Designing a minibinder against bacterial ATPase P

The edge of a beta strand poses a particular chemical problem. Its backbone groups need hydrogen-bond partners in the proper geometry, while the side chains around it may call for anything from nonpolar cover to an opposite charge. Our site on bacterial ATPase P combines such a strand with valines, isoleucines and a rim of acidic and basic residues. All structures and binding outcomes here come from computation, and none has been measured.

The target sequence is: MLRMEIPGRRDYTVEFLVLDMNGTLSTDGRISGKVRDKINLLAKRLKVYILTADTRGDAQERLGRINAELVRITEGDEAPQKEQFVRAIGGEKTIAVGNGYNDHLMVQEAALAIAVIGREGAARETISNADVVVNEMIDALDLILKPLRHQATLRK

The starting binder, 93 residues long, is: SLAEFFIEGAEFAFKTSRGDLTIRVYRDGEDRKIYILLNLRNRKHPLLFVMSSEEDLRRQLEFLKDFAGLSDEEVRELIREIRRNFDRVLRHH

The two are predicted to dock like this:
Amino acid sequence: MLRMEIPGRRDYTVEFLVLDMNGTLSTDGRISGKVRDKINLLAKRLKVYILTADTRGDAQERLGRINAELVRITEGDEAPQKEQFVRAIGGEKTIAVGNGYNDHLMVQEAALAIAVIGREGAARETISNADVVVNEMIDALDLILKPLRHQATLRK
Amino acid sequence: SLAEFFIEGAEFAFKTSRGDLTIRVYRDGEDRKIYILLNLRNRKHPLLFVMSSEEDLRRQLEFLKDFAGLSDEEVRELIREIRRNFDRVLRHH
């Protein structure tokens, strides 16, 4: 369980971190060691899920040793499946991180939605449904690990 | 603490036809952070853009311009204001 402090938002108590694998977590089907290390740190306080269609059949091998549960979804019609997964575990306790069109429904369902632009860009629909926009996946993980004080950063 | 660091930060508002941007430029350890809180009249809650540099800002500009409804002149003024506030933070630290 993790208490989150995000500028412009109230404090959250979250239990789950849901990450999309391709396009968000990895660009070429692999993740960097820095990203893996930060996920493993977060896994000490959150249950981490990684969503993938795994059309190549080697998602677990590509992830390596990571403290996250791989959730396989069916190729085709992925956005509703991701949304339903987040709803089923409890969207109000979930941080969702995405970038592509297939993420736009799950980020809408989550209590805290982070859109990652990355090198490939992000879908307008996913950014529109997000709470926070960052440039890289590492920045999203850092935000969760090292939350910013909303009272000191952005006051109205 | 973070609050003490932000006493030396800069914050300004930038009004647009679709709502307000609240920009804060501050230092987080060795990094300078840019937070753009976009309050749009047609959204239930603000949209927060987080950047570590002006280069990160350039990567986000198309989305900022789109969502905030910025003209090219407003984009130029926003960048000018952000640069001025980066210089202010550096001089006071």

In the starting model, Leu48 and Val50 of the binder's fourth strand pair with the backbone of target Asp131 and Val133. The binder's second helix lies alongside, placing Phe63 and Phe67 against target Ile127 and polar side chains around target Asn135. Each mutant is made from the best design so far, called the reference, and compared with it. Changes always name binder residues.

The binder bearing Phe6→Tyr is predicted to engage the target more tightly than the starting design does. Neither ring makes a lasting target contact from this position in the first helix. The pose shifts, but the contacts do not explain why the added hydroxyl helps. This mutant becomes the reference.

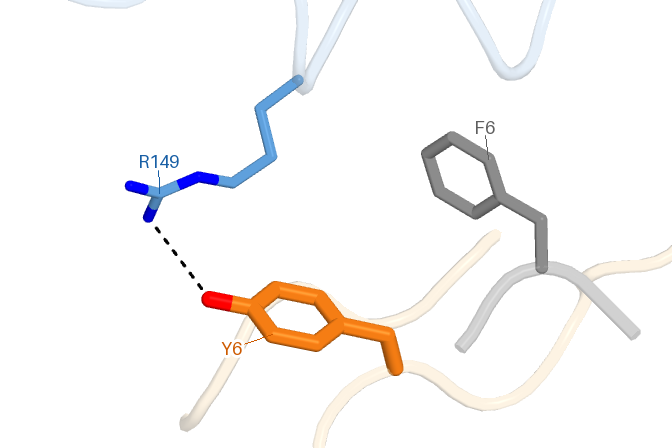
Phe6→Tyr near target Arg149, with the old binder laid onto the new pose, the old side chain gray, the new one orange and the target blue. Each close-up shows one of several predicted models, with close polar atoms joined by dashes; the text goes by what most predictions agree on, which may be fewer bonds.

The modelled interaction of the Thr22→Asp/Gln60→Met mutant loses strength against the reference. Position 22, in the second strand, stays out of contact. On the second helix, Gln60 rests against target Ile117 and hydrogen-bonds to target Asn135, whereas methionine lacks the amide and only grazes both. The binder shifts, gaining contacts near its amino terminus but losing the salt bridge from Arg59 to target Glu136. Lost polar bonds are a plausible cause, though neither change is tested alone.

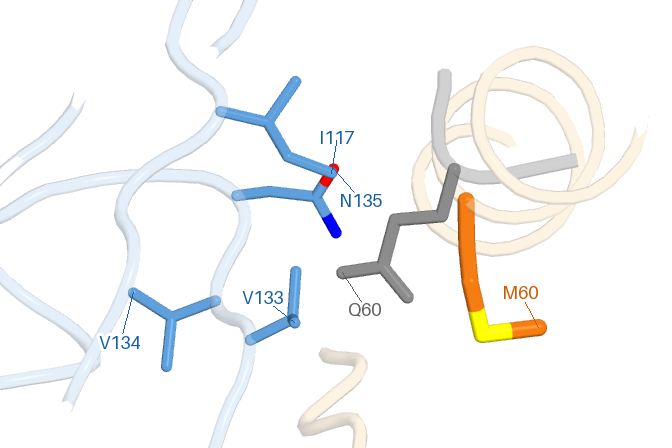
Gln60→Met beside target Ile117, Val133, Val134 and Asn135.

With Arg43→His/Ser52→Ala installed, the design is expected to prove a far inferior binder. Arg43 reaches from a loop to hydrogen-bond with the backbone of target Ser128 and Ala130, and the shorter histidine keeps only the first bond. Ala52, in another loop, just brushes target Asp139. The long reach and multiple donors of arginine probably suit this backbone, although the second change and a shifted pose blur the attribution.

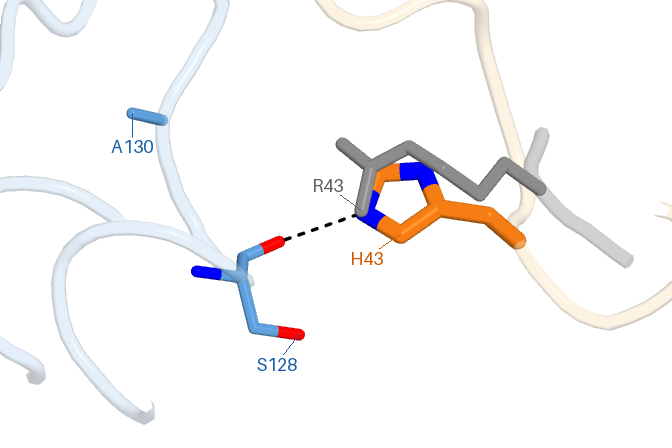
Arg43→His with target Ser128 and Ala130.

Once Asn39→Arg is introduced, predicted binding becomes weaker. Asn39, in the third strand, lightly touches target Lys156, and arginine gives up that contact. A positive charge may be unwelcome so near a lysine. The shifted pose gains a salt bridge from Asp28 to target Lys146, apparently too little to compensate.

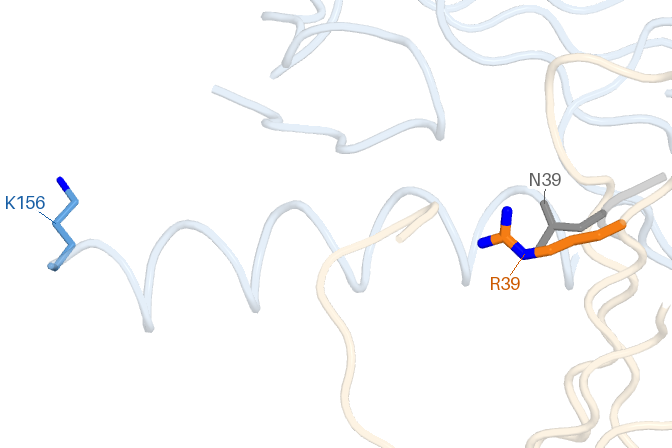
Asn39→Arg with target Lys156.

The binder bearing Lys33→Arg/Leu48→Lys/Phe49→Asn is computed to engage the target far less tightly than the reference does. Lys33, in the third strand, has no stable contact to lose. Leu48 and Phe49, however, belong to the pairing strand, where the former lies against target Val132 and Leu154 and the latter covers target Val133. The mutant cannot be placed reliably, so we can only infer that polar side chains are poor partners for this nonpolar surface.

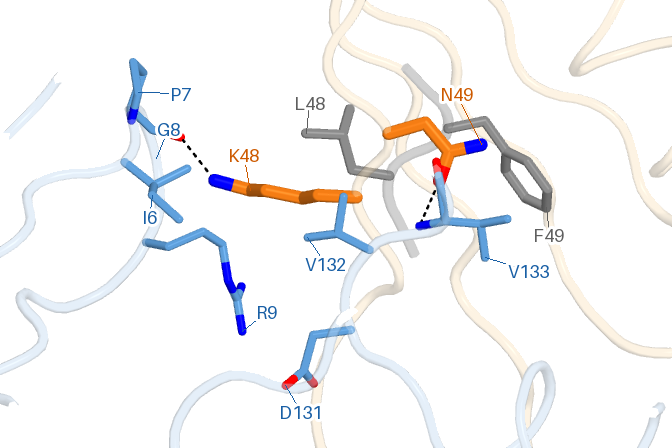
Leu48→Lys/Phe49→Asn with target Ile6 to Arg9 and Asp131 to Val133.

The predicted interaction of the Pro46→Ala/Phe49→Trp/Arg59→Glu mutant loses a great deal of strength. In the reference, loop residue Pro46 skims target Arg9 and Asp131, and Phe49 covers target Val133. Arg59, on the second helix, bonds to the backbone of target Gly118 and pairs with target Glu136. Glutamate could do neither and might repel that acid, but with three changes and no trustworthy pose the cause remains open.

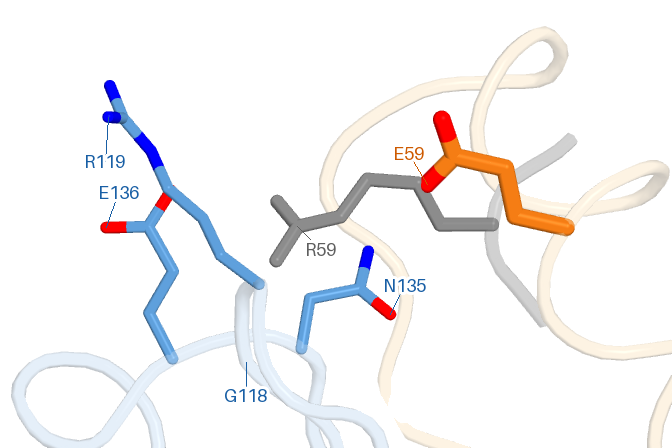
Arg59→Glu among target Gly118, Arg119, Asn135 and Glu136.

With Leu47→Pro/Leu48→Phe/Arg59→Ala installed, the model gives a far inferior binder. Leu47 sits against target Ala130, Asp131 and Val133, which proline scarcely reaches, and proline generally fits strands poorly. Phe48 preserves the backbone pairing, but in the shifted pose its ring lies against target Ile6, Pro7 and Arg9. Ala59 forfeits the arginine's hydrogen bond and salt bridge. Intact backbone pairing thus seems insufficient when the surrounding side-chain contacts erode.

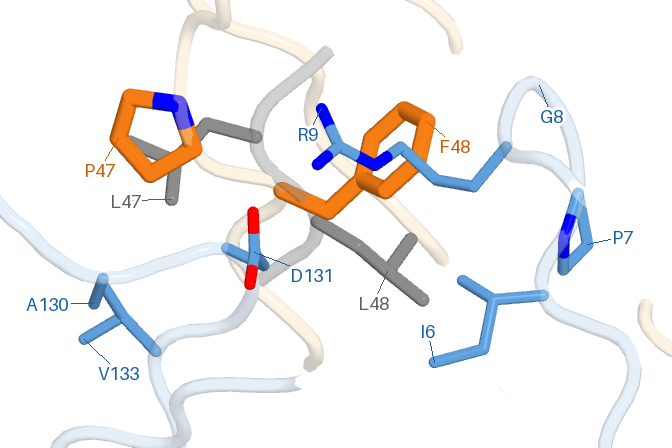
Leu47→Pro/Leu48→Phe with target Ile6 to Arg9, Ala130, Asp131 and Val133.

Once Leu37→Val/Phe63→Trp is introduced, computed binding becomes much weaker. In the third strand, valine loses the contact that Leu37 makes with target Lys156. Trp63 retains the phenylalanine's partners, target Ile117 and Ile127, and adds target Arg124, but Phe67 loses its own contact with that arginine. The larger ring may compete with its neighbour, though its effect cannot be separated from the valine's.

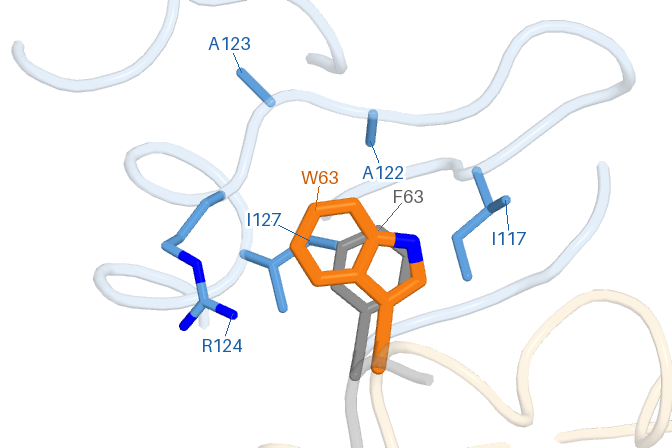
Phe63→Trp with target Ile117, Arg124 and Ile127.

The binder bearing Leu37→Ile is predicted to engage the target less tightly than the reference does. Like valine, isoleucine loses contact with target Lys156, and here the pose shifts. Leucine and isoleucine are isomers, so shape is the likely issue: branching next to the backbone puts the methyl groups in different places.

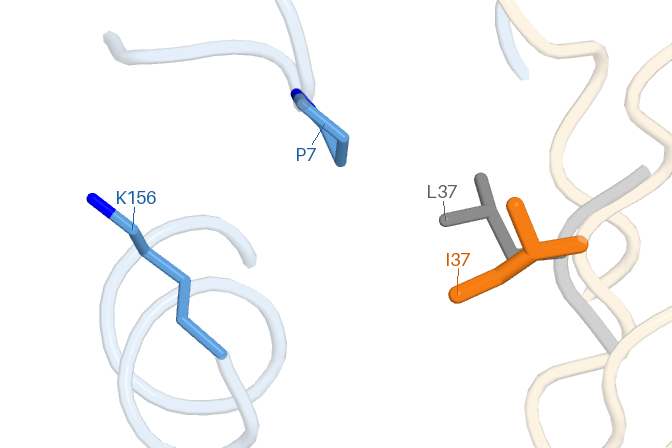
Leu37→Ile with target Pro7 and Lys156.

The modelled interaction of the Asp56→Ser/Gln60→Asn/Asp66→Met mutant loses strength against the reference. All three changes lie on the second helix. Ser56 still touches target Asn135 but lacks the aspartate's hydrogen bonds to it. Asn60 keeps its bond to that residue while losing the glutamine's packing. Met66 replaces a salt bridge to target Arg124 with simple contact. New salt bridges form elsewhere as the binder moves, yet they seem not to repay these losses.

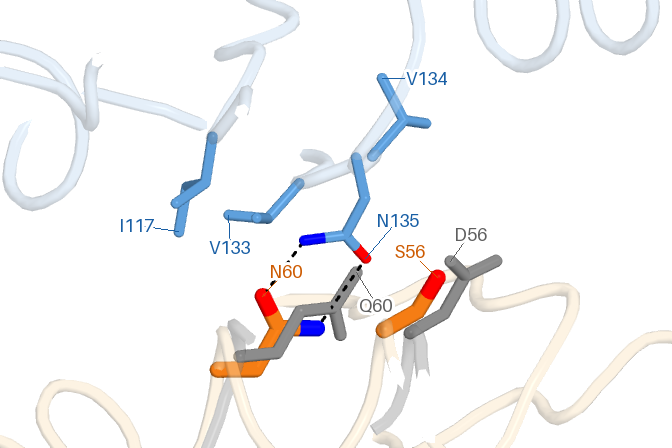
Asp56→Ser/Gln60→Asn beside target Ile117, Val133, Val134 and Asn135.

With Asn39→Gln/Phe49→Ala/Arg59→Glu installed, the design is expected to prove an inferior binder. Gln39 loses the light touch on target Lys156, and Ala49 hardly reaches target Val133. Glu59 lies against target Ile117, without the arginine's bonds to target Gly118 and Glu136. The binder settles differently, gaining salt bridges to target Lys146 and losing the one to target Arg124. Reduced nonpolar cover and charge reversal may both contribute.

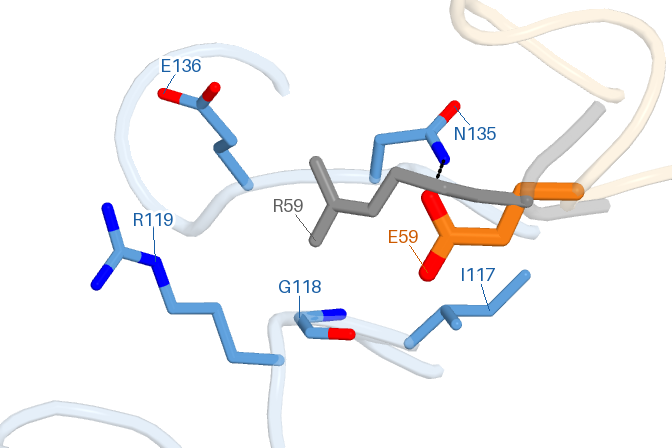
Arg59→Glu with target Ile117, Gly118, Arg119, Asn135 and Glu136.

Once Arg24→Ala/Asp28→Leu/Leu47→Phe is introduced, predicted binding becomes far weaker. Arg24 and Asp28, in the second strand, make only glancing contacts with target Leu154 and Arg149 respectively, whereas Leu47 fits against the target's strand. A rigid ring may be too bulky there, but the mutant yields no dependable pose in which to check. The reference still carries only Phe6→Tyr.

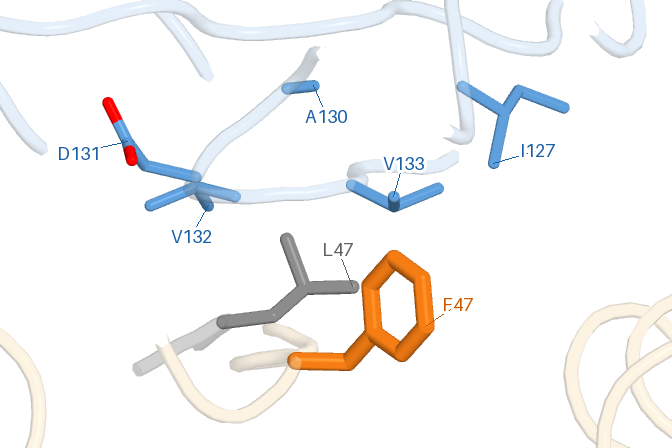
Leu47→Phe with target Ile127 and Ala130 to Val133.

The binder bearing Gln60→Ser/Ala68→Gly is computed to engage the target more tightly than the reference does. Serine keeps the hydrogen bond to target Asn135 while giving up the glutamine's packing, and position 68, further along the helix, has no lasting contact before or after. As the pose shifts, Arg59 gains a bond to the backbone of target Asn135 and Asp56 loses one of its bonds to that residue. A very small polar side chain may let the helix seat better, but the glycine could also be responsible. Both changes enter the reference.

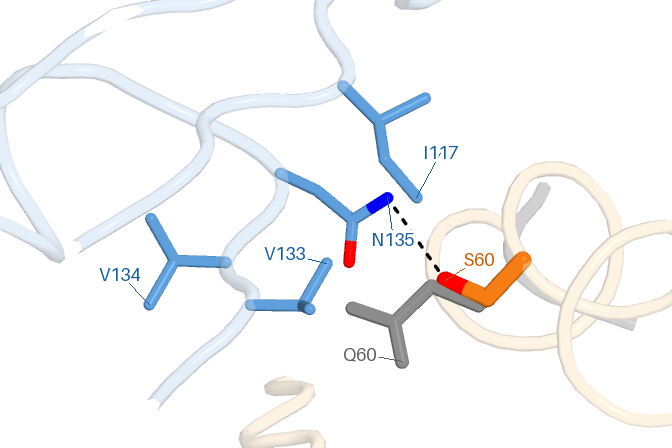
Gln60→Ser beside target Ile117, Val133, Val134 and Asn135.

The predicted interaction of the Leu21→Val mutant keeps roughly the strength of the reference. Neither side chain holds a target contact from this second-strand position, which is consistent with a neutral result. Leu21 stays.

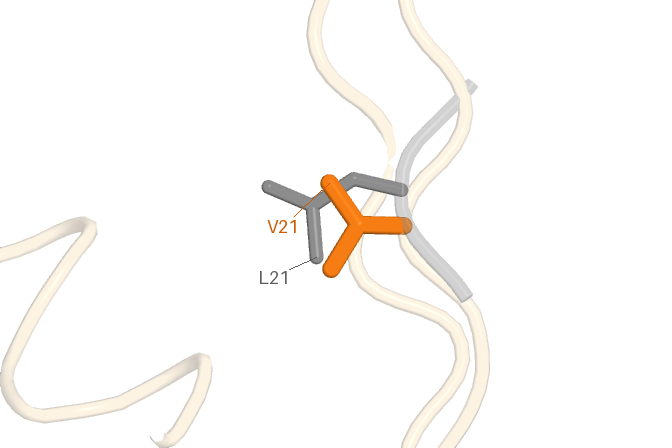
Leu21→Val, with no target residue close enough to be drawn.

With Tyr26→Arg/Pro46→Glu/Phe67→Asn installed, the model gives a far inferior binder. In the reference, Tyr26 of the second strand makes no persistent contact, Pro46 rests on target Gly8, and Phe67 lies across target Arg124, Ile127 and Ser128. A small amide is probably a poor substitute for a ring on that helical surface, and losing proline may loosen the loop. Both ideas remain conjecture, since the mutant's pose is uncertain.

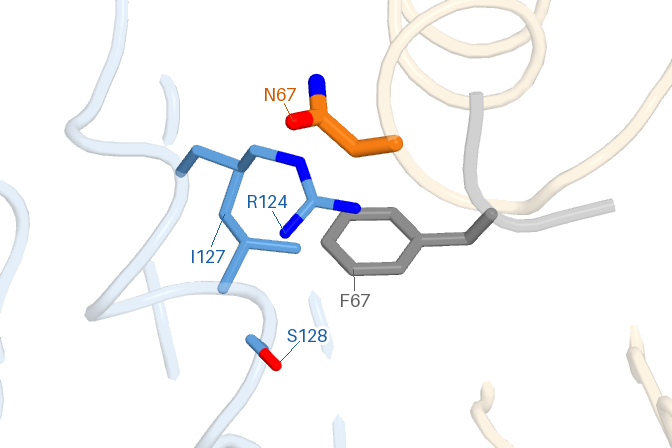
Phe67→Asn with target Arg124, Ile127 and Ser128, the mutant laid onto the earlier design's pose.

Once Glu4→Asp/Phe5→Glu/Ser52→Lys is introduced, predicted binding becomes tighter. Positions 4 and 5, in the first helix, have no stable target contact in either form. Ser52 only brushes target Asp139, whereas Lys52 lies against it and forms salt bridges with both it and target Glu136. Meanwhile Arg59 loses its own bridge to that glutamate, and Leu47 its contact with target Asp131. A positive charge between two acids is the likeliest source of the gain, although no mutant isolates it. All three changes are kept.

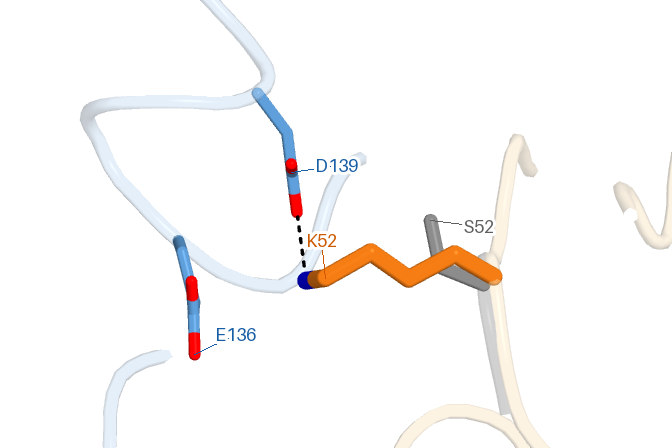
Ser52→Lys with target Glu136 and Asp139.

The best design overall therefore carries Glu4→Asp/Phe5→Glu/Phe6→Tyr/Ser52→Lys/Gln60→Ser/Ala68→Gly, and it is predicted to bind far better than the starting design.

Its sequence is: SLADEYIEGAEFAFKTSRGDLTIRVYRDGEDRKIYILLNLRNRKHPLLFVMKSEEDLRRSLEFLKDFGGLSDEEVRELIREIRRNFDRVLRHH

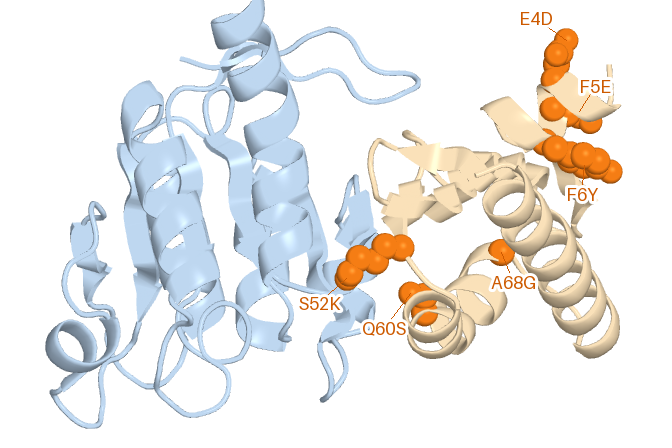
The whole final complex, with the target pale blue, the binder pale orange and the side chains that differ from the start as orange spheres.

What does this target want? The predictions favor a strand that pairs with target Asp131 and Val133 through binder positions 48 and 50, with nonpolar Leu47, Leu48 and Phe49 covering the adjacent surface. Beside it they favor Phe63 and Phe67 over the patch formed by target Ile117 and Ile127. At the rim, the preferred residues are Arg43 and Arg59 to bond with target backbone, Asp56 and a small polar Ser60 at target Asn135, Asp66 opposite target Arg124, and Lys52 between target Glu136 and Asp139. The final model also pairs Asp28 with target Lys146. Single changes support Tyr6, Leu37 and Asn39, even though none is a main contact in that model.

The predictions disfavor isoleucine at binder position 37 and arginine at 39. Less certainly, because these changes come in combination, they argue against polar residues at 48, 49 or 67, proline or phenylalanine at 47, tryptophan at 49 or 63, methionine at 60, and replacing the arginine at 43 or 59.